Side-chain replacements in a nanobody against a YdhG-like domain-containing protein

The target was a YdhG-like domain-containing protein: MAQRYDTVDEYVASFPVEVQVKLQAMRATVRAAAPAAVELISYGMPTYKLHGRALVHFAGWTSYLSLYPTPAEDGTDGALERELRPYRATKATARFPLDRELPLPLVARIVEALLRQREDGLGS

The starting nanobody, numbered sequentially along its chain, was: DVQLVESGGGLVQPGGSLRLSCAASESISDDDISAWYRQGPGEQRELVAVIISDGIGFYADSVKGRFTISRDNAKNMVYLLMSNLRPEDTAVYYCNRDDEGPWGQGTQVTVSS

In silico complex, binder last:
């Protein structure tokens, strides 16, 4: 597979310096929340696979960073959903504007919820 | 098993347009990623366009501004509208929901004067 970037380091380096800082913060947060996941580039964006299946992706855009997928609304507790809802762009995508501070604790909680939902779905 | 069938390729002159279609055997949901890839003669398969939510697109630099990915979840269809085609767009085009495969037969696009 020919890809524009082979590593997340190369991907991040392709952005303006101020965006790189935010991408690295998101990267560090996702890695800390899912330390068993393998980091790679998939679909042209940073991807974290757990047990051979993608858990979460993030990407940089002109005015925001995106995180995909978000936890299913009916599978999250009310507190997490209330914090996440302002950032939901679609049912499965969150967008975090670059013109303000990233809500890194929320990002960590999202990844933790995805891990729990992965575990809860093992029986089917 | 999801079956993906590409269609809509053909021979077209430079500057022309084609719309490629990808029929999925199972429902496409908001959680699905759909993508178009292409493989030119003697080249590795490359990512062309990605749709990762309702209408969010992502494009290779070589096709940006000329190609549009879209999907219709009600019809289980993914599309690639290609305009202002160039000879270097000649390739077999594949749709996929996983960049590791399995791959279908693809649909041949040939841009030649």
């Amino acid at each position: 597979m020919a890809q524009r970037y082979d590593t997340v380091d190369e991907y991040v380096a392709s952005f303006p310096v101020e965006v790189q800082v935010k991408l690295q913060a998101m990267r560090a947060t996702v890695r800390a929340a899912a330390p068993a996941a393998v980091e790679l580039i998939s679909y042209g964006m940073p991807t974290y696979k757990l047990h051979g299946r993608a858990l979460v992706h993030f990407a940089g855009w002109t005015s925001y960073l995106s995180l995909y997928p978000t936890p299913a609304e009916d599978g999250t507790d009310g507190a997490l959903e209330r914090e996440l809802r302002p950032y939901r762009a679609t049912k499965a995508t969150a967008r975090f504007p670059l013109d303000r501070e990233l809500p890194l604790p929320l990002v960590a909680r999202i990844v933790e919820a995805l891990l729990r939902q992965r575990e809860d779905g093992l029986g089917s | 098993d999801v079956q993906l069938v590409e269609s809509g390729g053909g021979l077209v002159q430079p500057g022309g347009s084609l719309r490629l279609s990808c029929a999925a055997s199972e429902s496409i949901s908001d959680d699905d990623i759909s993508a178009w890839y292409r493989q030119g003669p003697g080249e590795q398969r490359e990512l062309v366009a990605v749709i990762i939510s309702d209408g969010i697109g992502f494009y290779a630099d070589s096709v940006k501004g000329r190609f549009t990915i879209s999907r219709d979840n009600a019809k289980n269809m993914v599309y690639l509208l290609m305009s202002n085609l160039r000879p270097e767009d000649t390739a077999v085009y594949y749709c996929n929901r996983d960049d590791e495969g399995p791959w279908g037969q693809g649909t041949q696009v040939t841009v030649s004067s």

All structures and binding changes described here were computed from modelled interfaces, and none was measured.

The first design changed the binder's Ser53 to Ala and Asp99 to Trp. Ser53 had hydrogen-bonded to target Thr90 and Thr93, and Asp99 to target Ser42. The pair was predicted to disfavor complex formation, and no reliable binding geometry emerged. Both replacements removed hydrogen-bonding groups, so either could have been responsible.

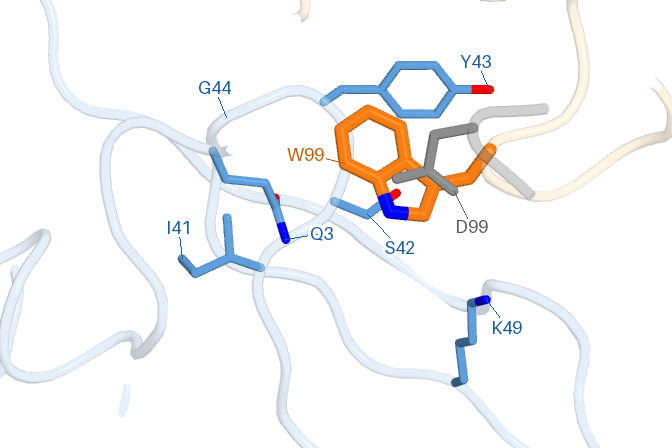
Asp99 to Trp is overlaid on the parent pose near target Ser42, Tyr43 and Lys49, with the old side chain gray, the new one orange and target residues blue. Dashes in these pictures mark polar contacts in a single prediction; only those that persist from model to model count as bonds in the text.

Next, Asp54 of the nanobody, which only grazed target Thr90, became Ser. For this replacement, predicted binding was lower. The complex could not be modelled with confidence, a result that so marginal a contact did not explain.

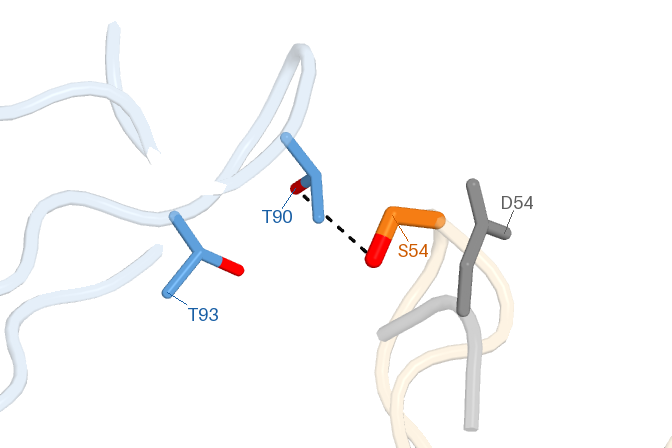
Asp54 to Ser is shown beside target Thr90 and Thr93.

Ile56 to Asp in the binder's CDR2 was paired with Glu100 to Asp in CDR3. Ile56 had brushed target Trp61, Thr93 and Arg95, while Glu100 formed a salt bridge with target Lys49. Against the parent sequence, modelled binding was judged better, and both replacements were kept. Asp56 hydrogen-bonded to target Tyr64 and Tyr68 and formed a salt bridge with Arg95, whereas Asp100 hardly reached Lys49. A carboxylate among hydroxyls and a positive charge probably outweighed the contacts lost, although neither replacement was tested alone.

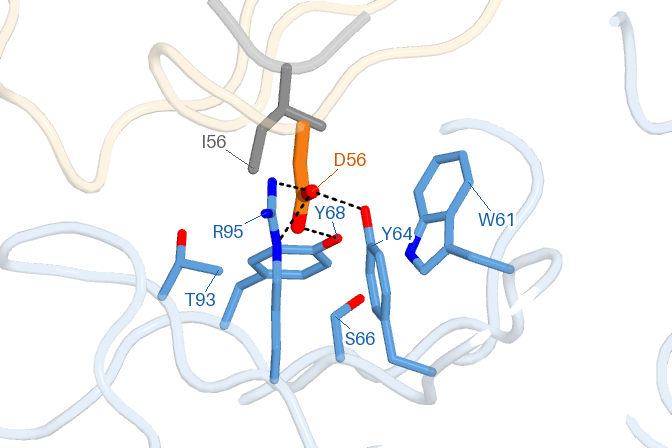
Ile56 to Asp is shown among target Tyr64, Tyr68 and Arg95.

The binder's Phe58, which lay against target Gly44 and Trp61, was changed to Asn. The prediction was for weakened binding. Asn58 kept only the Trp61 contact, the nanobody shifted, and its Asp56 lost the hydrogen bond to target Tyr64. The aromatic ring may have helped to seat the loop.

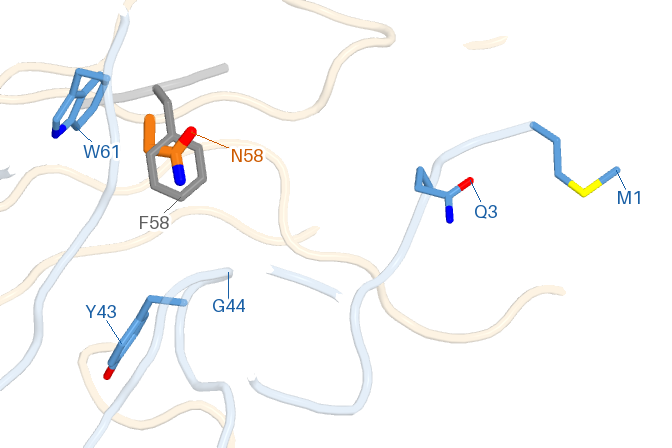
Phe58 to Asn is shown near target Gly44 and Trp61.

Another design combined Gly55 to Asn, Asp56 to Ser and Tyr59 to Lys in CDR2. Gly55 had skimmed target Thr90 and Arg95, Asp56 held its polar network, and Tyr59 had no lasting partner. In the model, the combination appeared to compromise binding. None of the new residues engaged the target steadily, and loss of the carboxylate was the most plausible cause.

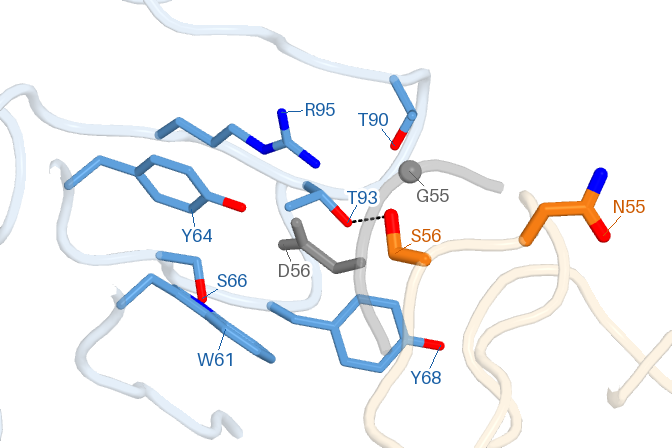
Asp56 to Ser and Gly55 to Asn are shown near target Tyr64, Tyr68, Thr90 and Arg95.

The binder's Asp56, partner of target Tyr64, Tyr68 and Arg95, was then changed to Thr alone. Under this replacement, predicted affinity fell sharply. No dependable pose remained, suggesting that a neutral, branched side chain could not stand in for the carboxylate.

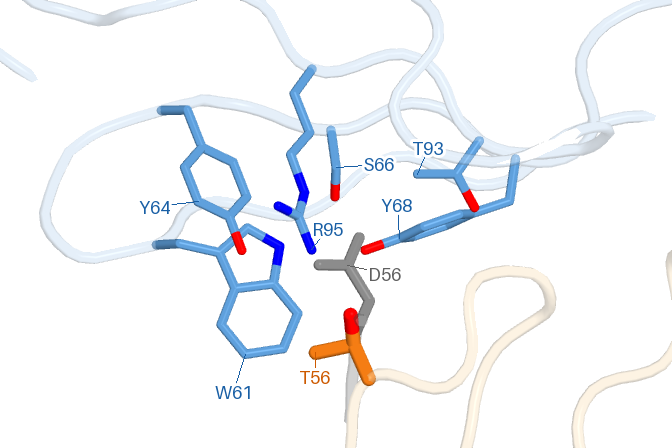
Asp56 to Thr is overlaid on the parent pose among target Tyr64, Tyr68 and Arg95.

Asp31 to Asn, Asp54 to Ser and Tyr59 to Phe were introduced together in the nanobody. Asp31 had rested on target Pro69, Asp54 had grazed Thr90, and Tyr59 made no regular contact. The set likely left complex formation about unaffected, according to the prediction, and was not retained. Asn31 made a backbone hydrogen bond to target Tyr68, and Ser54 made one to Arg95, but the binder's Ile52 lost its packing. Gains and losses may have cancelled, and the earlier cost of Ser54 seemed to depend on context.

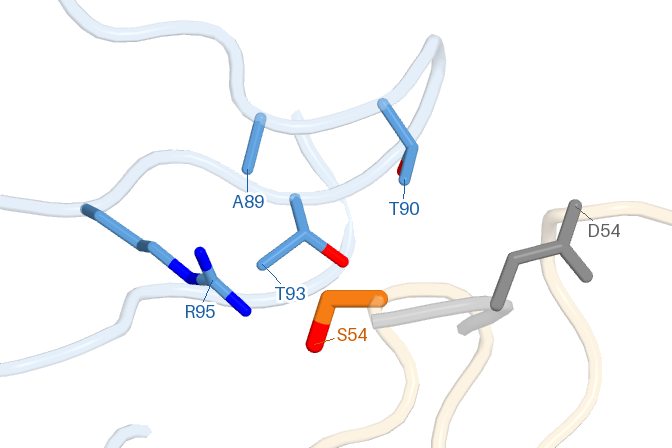
Asp54 to Ser is shown near target Thr90, Thr93 and Arg95.

The next design changed the binder's Asp56 to Lys and Phe58 to Leu, at residues that had engaged target Tyr64, Tyr68 and Arg95, and Gly44 and Trp61, respectively. For this pair, computed binding was lower. Leu58 packed against target Met45 and Trp61, while Lys56 touched only Trp61. A positive side chain near Arg95 was probably a poor exchange for a salt bridge.

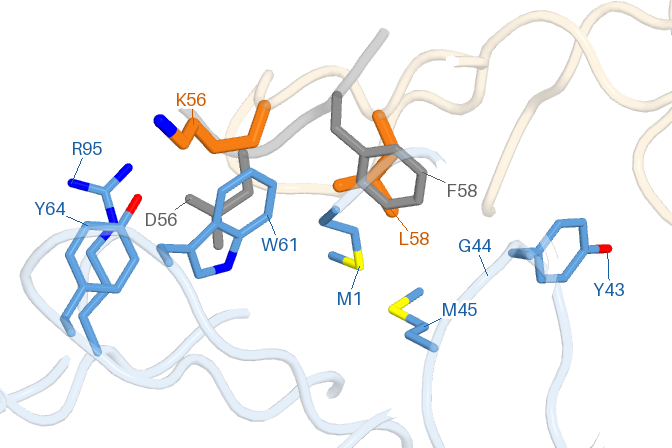
Asp56 to Lys and Phe58 to Leu are shown near target Met45, Trp61 and Arg95.

In CDR1, Asp32, which by then had no steady contact with the target, became Leu. Compared with the parent sequence, this variant was predicted to bind better, and it became the new parent. Leu32 lay against target Tyr68 and Pro69, and the binder's Asp54 gained a salt bridge with target Arg95. The ring faces of tyrosine and proline presumably suited a hydrocarbon better than a charge.

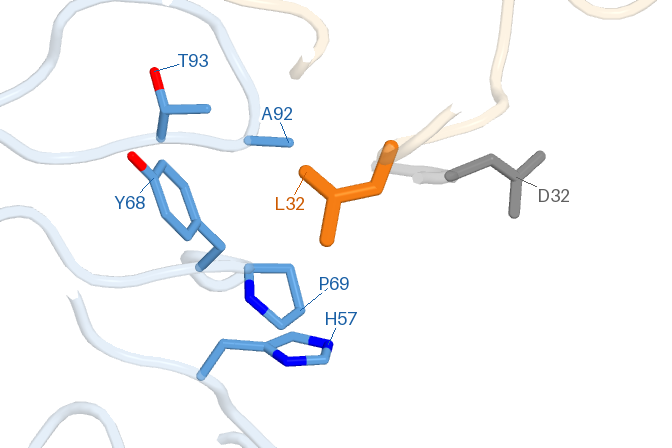
Asp32 to Leu is shown beside target Tyr68 and Pro69.

The binder's Ile52, nestled against target Met45 and Tyr68, was changed to Pro. Predicted binding was greatly weakened, and no trustworthy pose was found. Proline lacks a backbone NH and restricts the chain, so it may have distorted CDR2 as well as removing the packing.

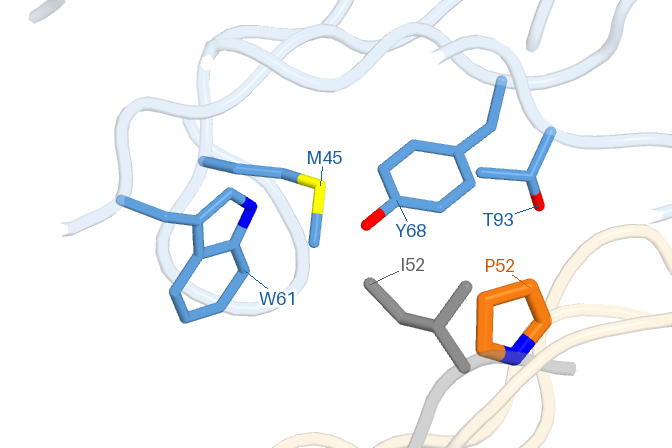
Ile52 to Pro is shown near target Met45 and Tyr68.

Ile33 to Val was combined with Val50 to Glu in the nanobody. Both original residues had packed against target Tyr43, and Ile33 also met Met45 and His57. The pair appeared to compromise modelled binding severely, leaving the pose uncertain. Burying a charge beside Tyr43 was a likely penalty, though the shortening at position 33 could have contributed.

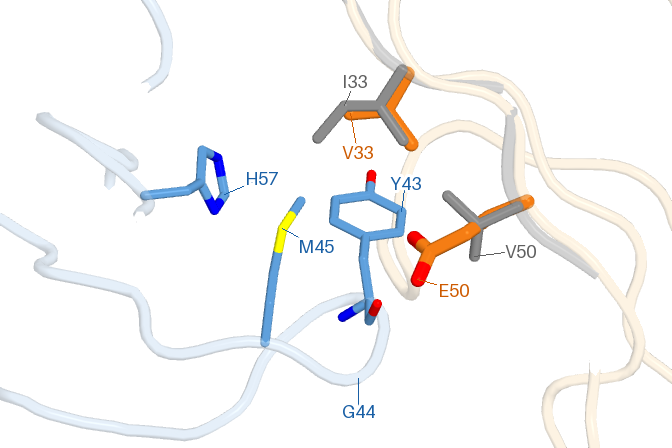
Val50 to Glu and Ile33 to Val are overlaid on the parent pose near target Tyr43, Met45 and His57.

The binder's Leu32, on target Tyr68 and Pro69, was changed to Thr, and its Asp56, contacting target Trp61, Tyr64 and Arg95, to Gly. Under these replacements, expected affinity dropped steeply. Thr32 made only a backbone hydrogen bond to Tyr68, and Gly56 had no stable contact. Both side chains associated with earlier gains were gone, which probably accounted for the drop.

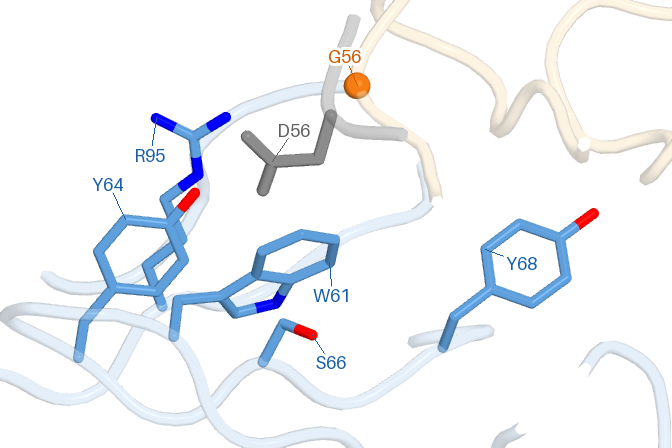
Asp56 to Gly is shown near target Trp61, Tyr64 and Arg95.

A further design carried Leu32 to Val, Ile52 to Trp and Gly57 to Tyr in the binder. Leu32 had covered target Tyr68 and Pro69, Ile52 had met Met45 and Tyr68, and Gly57 had just reached Trp61. These replacements were predicted to disfavor complex formation strongly. No convincing pose resulted, perhaps because the aromatic additions crowded the interface.

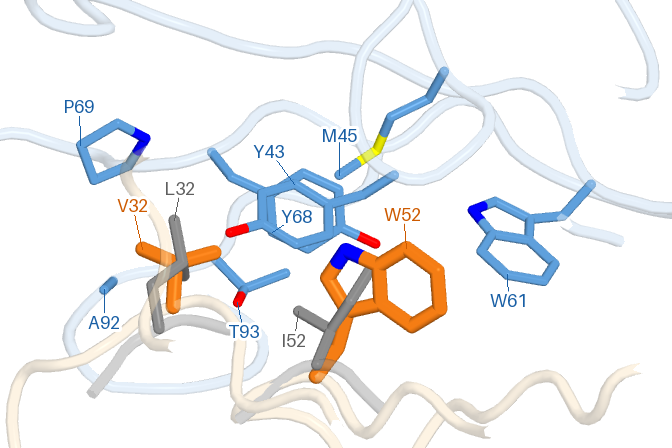
Ile52 to Trp and Leu32 to Val are shown near target Met45, Tyr68 and Pro69.

Leu32 to Ile, Val50 to Trp and Asp54 to Tyr followed in the nanobody. The old residues had contacted, in turn, target Tyr68 and Pro69, Tyr43, and Thr93 and Arg95. For this set, predicted binding was far lower. Ile32 spread onto target Ala54 and His57, Trp50 met Tyr43 and Met45, and Tyr54 lay against Lys91 without the Arg95 salt bridge. The pose shifted, suggesting that the added bulk displaced the nanobody.

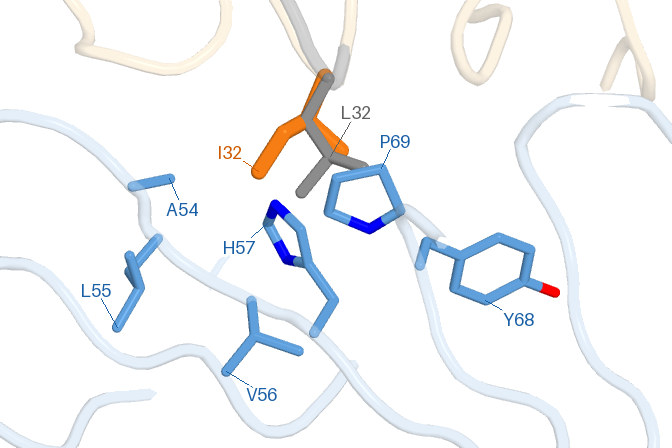
Leu32 to Ile is shown near target His57, Tyr68 and Pro69, with the old binder overlaid on the new pose.

The binder's Ile33 was changed to Leu, and its Asp99 to Pro. Ile33 had packed against target Tyr43, Met45 and His57, and Asp99 had hydrogen-bonded to Ser42 and the Tyr43 backbone. Against the parent sequence, computed binding was judged worse. Leu33 kept the same neighbors, whereas Pro99 merely leaned on Tyr43, making the lost hydrogen bonds the likelier cause.

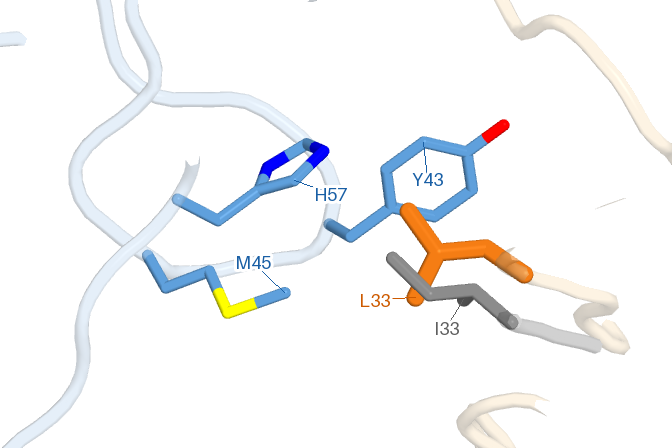
Ile33 to Leu is shown among target Tyr43, Met45 and His57.

Val50 to Ile and Asp54 to Asn were made together in CDR2. Val50 had touched target Tyr43, and Asp54 had contacted Thr93 and paired with Arg95. The prediction was for much weaker binding. Ile50 still met Tyr43, and Asn54 lay against target Thr90 and Thr93 without a salt bridge. The lost charge or extra bulk may have mattered, but the contacts did not explain so large a decline.

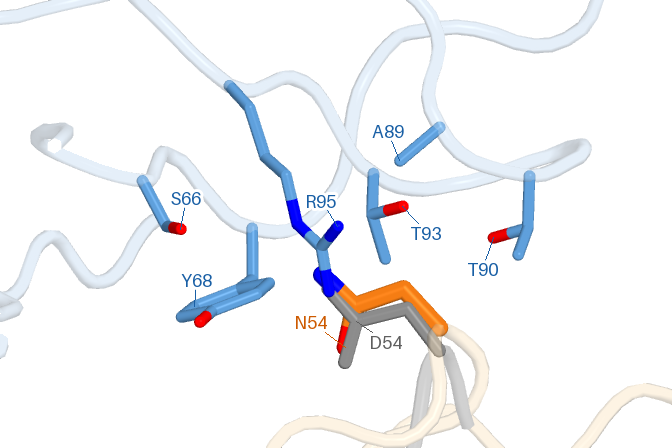
Asp54 to Asn is shown near target Thr90, Thr93 and Arg95.

The nanobody then received Asp31 to Thr, Gly55 to Val and Gly57 to Ile. Neither Asp31 nor Gly55 had a consistent partner, and Gly57 had only brushed target Trp61. In the model, the combination appeared to boost binding, and it was kept. Val55 packed against target Thr90 and Thr93, while Thr31 and Ile57 added little direct contact. The binder's Ser53 and Asp56 regained hydrogen bonds to target Thr93 and Tyr68, respectively, although its Asp54 lost the salt bridge. New packing and a stiffer loop may both have helped, but no replacement was isolated.

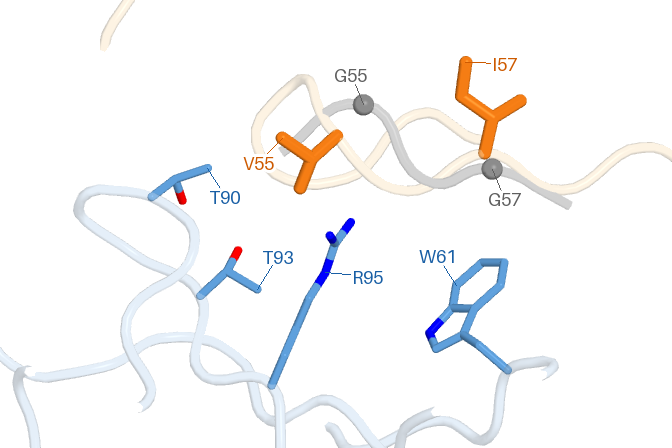
Gly55 to Val and Gly57 to Ile are shown near target Trp61, Thr90 and Thr93.

This design was the best overall, with a confidently modelled interface and far better predicted binding than the start. It carried Thr31, Leu32, Val55, Asp56, Ile57 and Asp100: DVQLVESGGGLVQPGGSLRLSCAASESISDTLISAWYRQGPGEQRELVAVIISDVDIFYADSVKGRFTISRDNAKNMVYLLMSNLRPEDTAVYYCNRDDDGPWGQGTQVTVSS

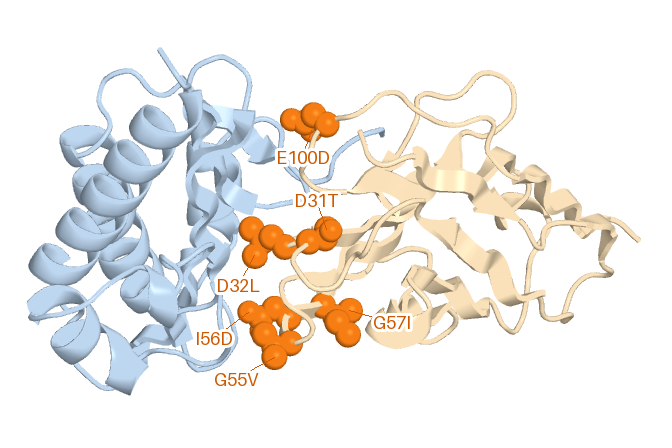
The final complex is shown with the target pale blue, the binder pale orange and the replaced side chains as orange spheres.

The predictions favored a carboxylate at binder position 56, facing target Tyr64, Tyr68 and Arg95; every design that removed it fared worse. They also favored moderately sized aliphatic residues, with Leu32 on target Tyr68 and Pro69, and Ile33, Val50 and Ile52 around target Tyr43 and Met45. Phe was preferred to Asn at binder position 58. Ser53 and Val55 complemented target Thr90 and Thr93, while the binder's Asp61 and Asp100 paired with target Arg4 and Lys49 in the final model, though none of these was tested alone. The predictions argued against proline at binder position 52 and, less certainly because the replacements came in groups, against charge at 50, large aromatics at 50 or 52, and loss of the hydrogen-bonding Asp99.